Client: The target is an O-methyltransferase domain-containing protein from Triticum, possibly just one domain of it, and the binder is a 65-residue minibinder.

Target: MLAWSPIAASLWRPSSGITATSLRAWTSLVDTGGAHGATAEAIAKALPHINCTVLDLPHAIAGAPAISNVQFVAGDLFEYVPPADVVLLKWVLCLWQDEDAVKVLRRCKEAIISRGAKGKVIIVEVVIDSSMSRDGVLLRETQVLFDVQMMHVDGGERDEKQWREIFLEAGFSDYKITPMLGFRSIIEVYP

Starting design: PPPFTAEEFKEELAELDEAAEGGMPALDRIDFAIDPFIILLLSNDDPEEPEEAVEALNEFIERNQ

Predicted complex (target, then binder):
């Protein structure tokens, strides 16, 4: 007979942080440009304590399905981003020149700060290596395929220095880049 | 609410490895790892969980190049 104690599991961790806010999970997220909510739905299903809002232009969210714990809001991200602990910019900033990317990020910072929380922006974008050489053939093939997917947009690809300058101009204090295949990266940006 | 852990993220990557045997292209498999990784970042305050997931992601990327 195996005995176990749920009390020991729940009480094992000593109170190294007295304030409950230092241990709280985030409860709100805005998915900017989230269209019909595929990403927001995945987040809300996996993390039902997070209230997800999709912010997009009216025509982009027209006909969006009803999704539990996902709210669709018509709006312009250059004008206003609803208050949130996290703002997601998935394949958004590549569509915009640096000046406009800075404007978007300022709205995101305002949204995070208006919650009074220690929030962040999560960005999914390309971070290119500006010193590219004849390294791996696979990396080059992956980059070419990504560039073909972007042919219909007049967006620019950015290296880390360009991203850092945008983040600093928008008033953010730090960032962390997690590289993926084909220069795809997840960037966390902190106010 | 239950956290989404590095172990669960690794299980998602393993399912994508199985999809490769079914013919799913590598770029699609990498793109499908993005949302689970975002979910992991949103779930955890512990810096060790994301670091473990990043190591798994790096290994996944290497075996799919």
């Amino acid at each position: 007979m195996l005995a176990w104690s749920p009390i020991a599991a729940s009480l094992w961790r000593p109170s190294s942080g007295i304030t409950a806010t230092s241990l709280r999970a985030w409860t709100s997220l805005v998915d900017t440009g989230g269209a019909h909510g595929a990403t927001a739905e995945a987040i809300a299903k996996a993390l039902p304590h997070i209230n997800c809002t999709v912010l997009d232009l009216p025509h982009a969210i027209a006909g969006a399905p009803a999704i539990s714990n996902v709210q669709f809001v018509a709006g312009d991200l250059f004008e206003y981003v609803p208050p949130a602990d996290v703002v997601l910019l998935k394949w958004v900033l590549c569509l915009w020149q640096d000046e406009d990317a800075v404007k978007v990020l300022r709205r995101c910072k305002e949204a995070i700060i208006s919650r009074g929380a220690k929030g962040k922006v999560i960005i999914v974008e390309v971070v290119i290596d500006s010193s590219m050489s004849r390294d791996g053939v696979l990396l080059r093939e992956t980059q070419v395929l990504f560039d073909v997917q972007m042919m219909h947009v007049d967006g620019g690809e950015r290296d880390e220095k360009q991203w850092r300058e945008i983040f600093l101009e928008a008033g953010f204090s730090d960032y962390k880049i997690t590289p993926m295949l084909g220069f795809r990266s997840i960037i966390e940006v902190y106010p | 609410p239950p956290p989404f852990t590095a172990e669960e993220f690794k299980e998602e990557l393993a399912e994508l490895d199985e999809a490769a045997e079914g013919g799913m292209p590598a770029l699609d498999r990498i793109d499908f790892a993005i949302d689970p990784f975002i979910i992991l970042l949103l779930s955890n305050d512990d810096p060790e969980e994301p670091e473990e997931a990043v190591e798994a992601l790096n290994e996944f990327i290497e075996r799919n190049q």

How does this design sit on the target?

Consultant: All structures and binding changes here are computed predictions, with none measured at the bench. The binder's second helix makes most of the contact. Its I34, F37 and I38 lie against the target's V124, T178, I186 and I122, while its I39 and L42 meet a nonpolar patch around the target's I43. Binder D31 and D35 form salt bridges with target R184 and K90, respectively. The third helix rests along the target's T178, M180 and L181.

Client: Each round is compared with the template, meaning the best design so far. What happens with I38F? The isoleucine packs against the target's I122.

Consultant: The variant is predicted to bind much more weakly. No reliable pose emerges, so its contacts are unknown. A rigid aromatic ring may be too bulky for the space beside that target strand.

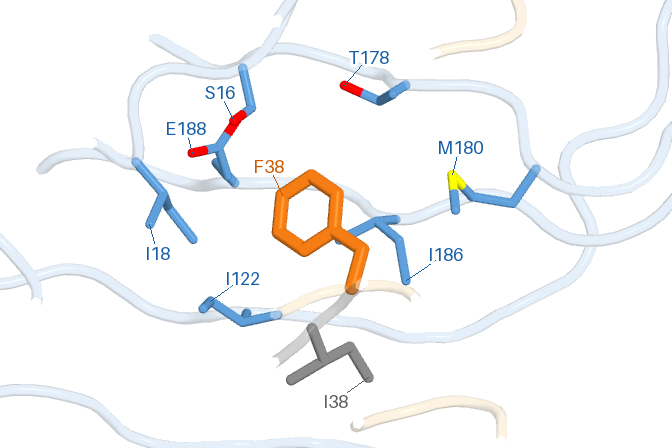
I38F near target I122, I186 and M180, with the old side chain gray, the new one orange and target residues blue. Only one of the repeated predictions is pictured each time, with dashes for its possible hydrogen bonds; the discussion ignores those that don't recur across predictions.

Client: And L41N? That leucine lies against the target's E188.

Consultant: This swap is predicted to weaken binding greatly. The asparagine hydrogen-bonds to target K120 and E188, and the binder shifts. Polar groups must give up water to form such bonds, so the gain probably fails to repay the lost leucine packing.

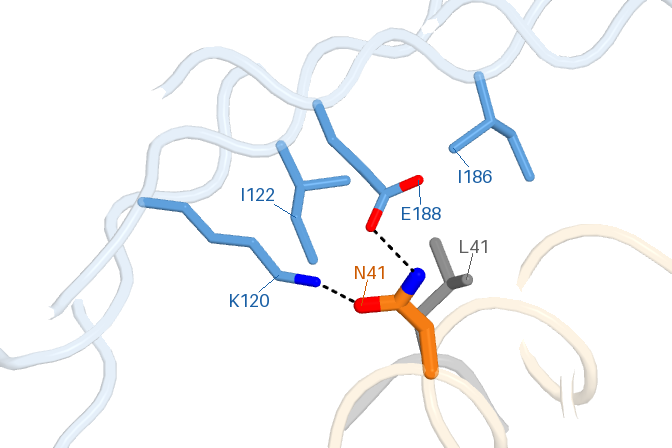
L41N with target K120, I122, I186 and E188.

Client: What about I34K, where the isoleucine contacts the target's V124 and M180?

Consultant: It is predicted to bind far more weakly, with no dependable placement on the target. Those neighbors are hydrophobic, and burying a charge between them is likely costly.

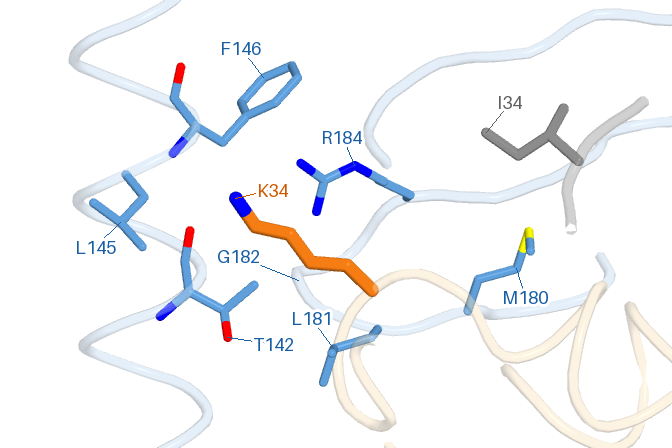
I34K overlaid on the template's pose, near target L145, M180 and R184.

Client: F37 rests on the target's T178 and I186. How does F37D fare?

Consultant: The prediction is much weaker binding, and the complex has no well-defined arrangement. Aspartate removes a broad nonpolar face and brings a charge close to I186, either of which could be responsible.

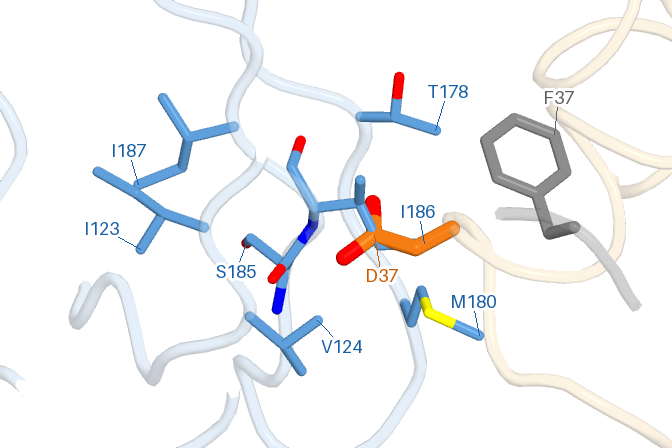
F37D overlaid on the template's pose, near target V124, T178 and I186.

Client: Q65V changes the binder's C-terminal residue, which only grazes the target's L181. Does it matter?

Consultant: It is predicted to weaken binding. The valine brushes target T142, while binder I30, I38 and L41 lose their packing against target L181, I122 and E188, respectively. The local contacts don't explain those distant losses.

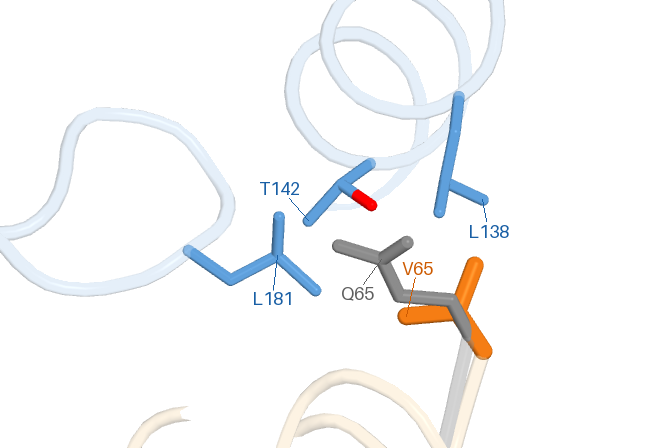
Q65V near target L138, T142 and L181, with the old binder overlaid on the new pose.

Client: What does V54I do? The valine, in the third helix, sits against the target's T178.

Consultant: The design is predicted to bind more tightly, so V54I enters the template. The isoleucine only lightly touches target K176 and T178. Its extra carbon might improve the fit or the binder's own packing, but the contacts offer no clear reason.

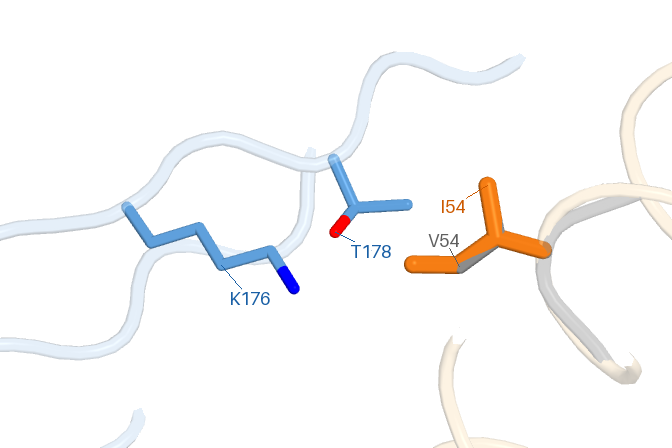
V54I beside target K176 and T178, with the old binder overlaid on the new pose.

Client: P50, in the same helix, has no lasting contact with the target. What about P50A?

Consultant: That is predicted to strengthen binding, and the template now carries P50A with V54I. The alanine also stays clear of the target, but the binder repositions. Its D31 gains a salt bridge to target K90 and a hydrogen bond to W91. Its I30 moves from target M180 and L181 onto R184, and its L27 leaves L181. Freeing the backbone from proline's ring may let the helices settle differently.

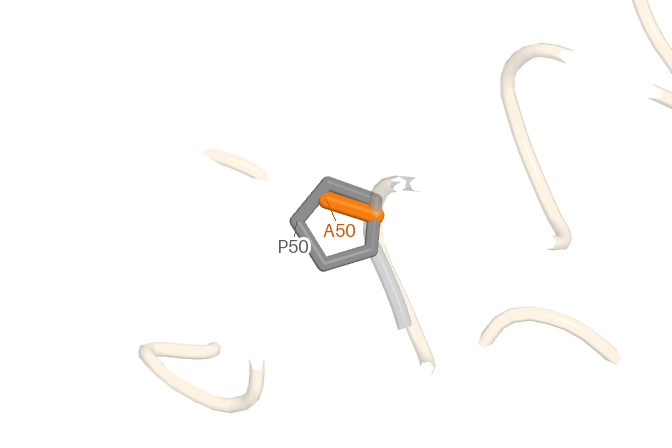
P50A, with the old binder overlaid on the new pose and no target residue close enough to draw.

Client: How about I34V? The isoleucine still contacts the target's V124 and M180.

Consultant: This variant is predicted to bind more weakly. Valine keeps V124 but no longer reaches M180. Together with the lysine result, this suggests the site needs both nonpolar character and enough length.

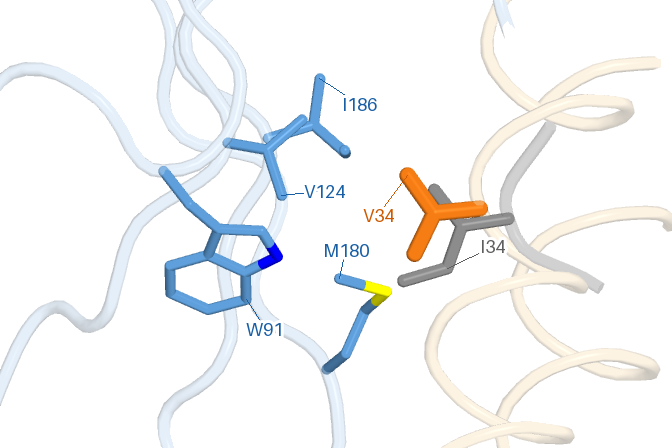
I34V among target W91, V124, M180 and I186.

Client: And I34R+F37W? I34 meets the target's V124 and M180, and F37 meets its T178 and I186.

Consultant: The pair is predicted to weaken binding sharply, leaving no trustworthy pose. Arginine may suffer the same burial penalty as lysine, and tryptophan may crowd the surface. Neither is tried alone, so their effects can't be separated.

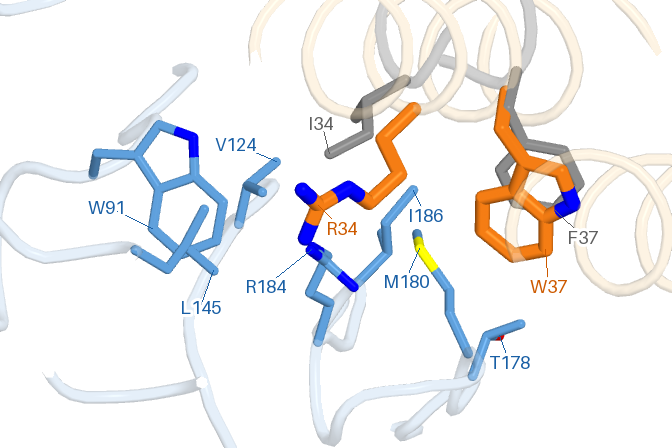
I34R+F37W overlaid on the template's pose, near target V124, T178, M180 and I186.

Client: What comes of L41Q+I61Q? In this template, L41 lies on the target's I186 and I61 on its L181.

Consultant: Binding is predicted to be far weaker. Q41 only skims target K120, T178 and E188, while Q61 keeps L181 and hydrogen-bonds to the target's G182 backbone. The binder moves, and its I30 gains target L181, but its D31 loses K90 and W91 and its I38 loses L88. This resembles L41N and fits a preference for nonpolar packing at 41, though I61Q could contribute.

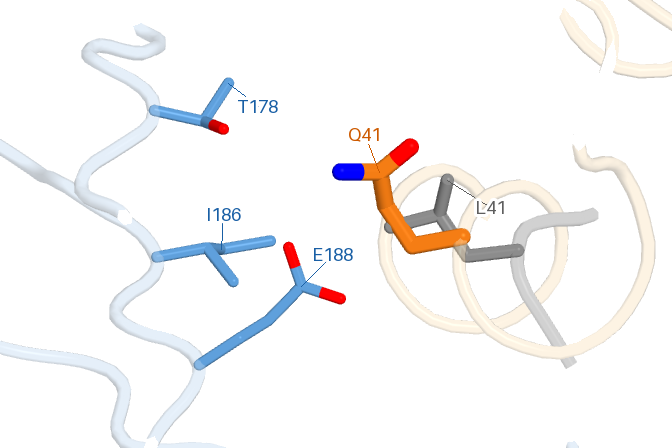
The L41Q swap with target T178, I186 and E188.

Client: How does S43A+L57I compare? S43 touches the target's L47, and L57 its M180.

Consultant: It is predicted to bind much more weakly. Both new residues keep those partners, yet the pose changes. Binder D31 trades target K90 and W91 for a salt bridge with R184, and binder L42 loses target W26. Isoleucine's branching near the backbone might disturb helix packing, but the loss can't be assigned to either swap.

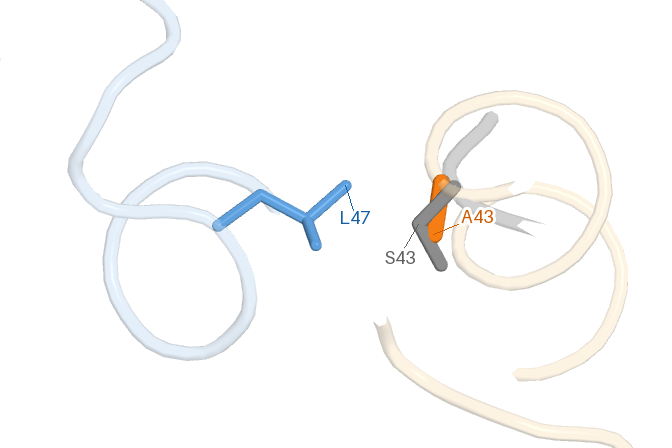
The S43A swap next to target L47.

Client: L27 makes only glancing contact with the target's R184. What does L27M do?

Consultant: Predicted binding is about the same, and the template stays as it is. Methionine also just grazes R184, so this position probably contributes little with either side chain.

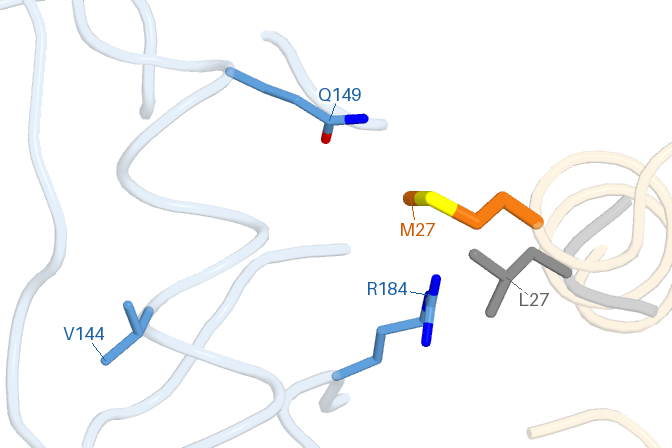
L27M near target V144, Q149 and R184.

Client: And N58W? The asparagine packs against the target's L181 and hydrogen-bonds to its backbone.

Consultant: The swap is predicted to weaken binding substantially. Tryptophan loses both interactions and merely brushes target P179. As the binder shifts, its D31, I38 and L41 lose target W91, L88 and I186, respectively. A compact amide seems to suit this exposed backbone better than a large ring.

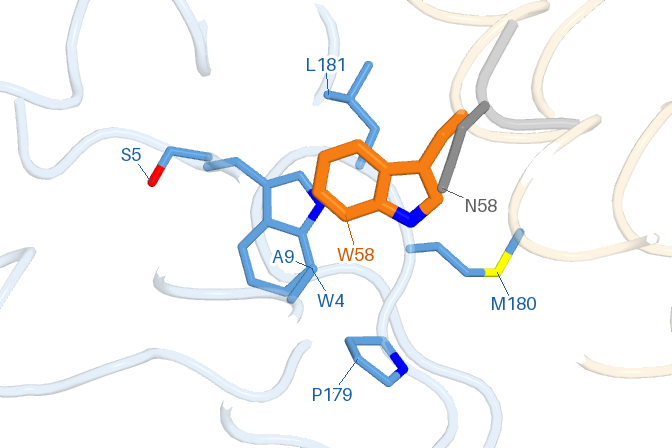
N58W near target P179, M180 and L181.

Client: What about F9L+L27M? F9, in the first helix, has no consistent target contact, and L27 grazes the target's R184.

Consultant: Together they are predicted to strengthen binding, and both join the template. Neither new residue holds a contact with the target, but binder F4 now packs against target A46. Since L27M alone changes little, F9L may be repositioning the binder's N-terminal end, although the gain could require both swaps.

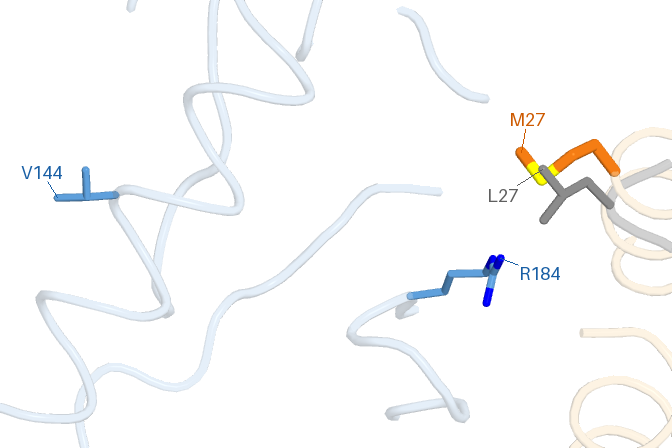
The L27M swap near target V144 and R184.

Client: I39 contacts the target's A42, I43, A46 and L47. How does I39T fare?

Consultant: It is predicted to leave binding essentially unchanged, so the template keeps isoleucine. Threonine retains only L47. The contacts don't explain why losing the others costs so little.

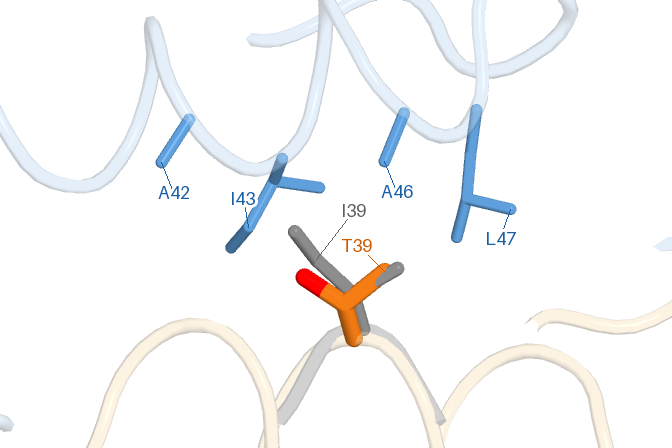
I39T with target A42, I43, A46 and L47.

Client: Which design is best overall?

Consultant: The one carrying F9L+L27M+P50A+V54I. It has a confidently modelled interface and is predicted to bind much more tightly than the starting design.

Final design: PPPFTAEELKEELAELDEAAEGGMPAMDRIDFAIDPFIILLLSNDDPEEAEEAIEALNEFIERNQ

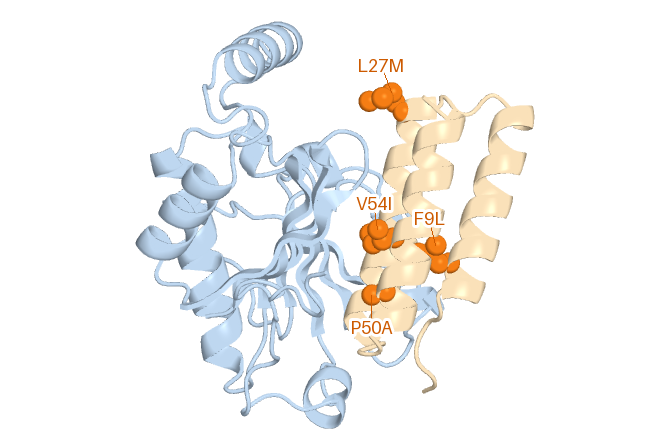
The final complex, with the target pale blue, the binder pale orange and side chains that differ from the start as orange spheres.

Client: So what does this target want from a binder?

Consultant: The predictions favor a closely fitted hydrophobic face on the binder's second helix. That means isoleucine at 34 reaching target V124 and M180, phenylalanine at 37 over T178 and I186, isoleucine at 38 against L88, and leucine at 41 on I186. Binder L42 sits among target W26, L29 and I43, though it is never varied, while position 39 tolerates threonine.

Polar contacts appear at particular spots. Binder D31 and D35, also never swapped, pair with target K90, and the small amide of binder N58 reaches the target's L181 backbone. Along the third helix, the favored design has I54, L57 and I61 on target T178, M180 and L181. Positions off the interface deserve attention too, as alanine at 50 shows.

The predictions argue against charge at 34 or 37, a shorter side chain at 34, amides at 41, and bulky rings at 38 or 58. On this surface, a new hydrogen bond appears to be a poor trade for well-fitted nonpolar packing.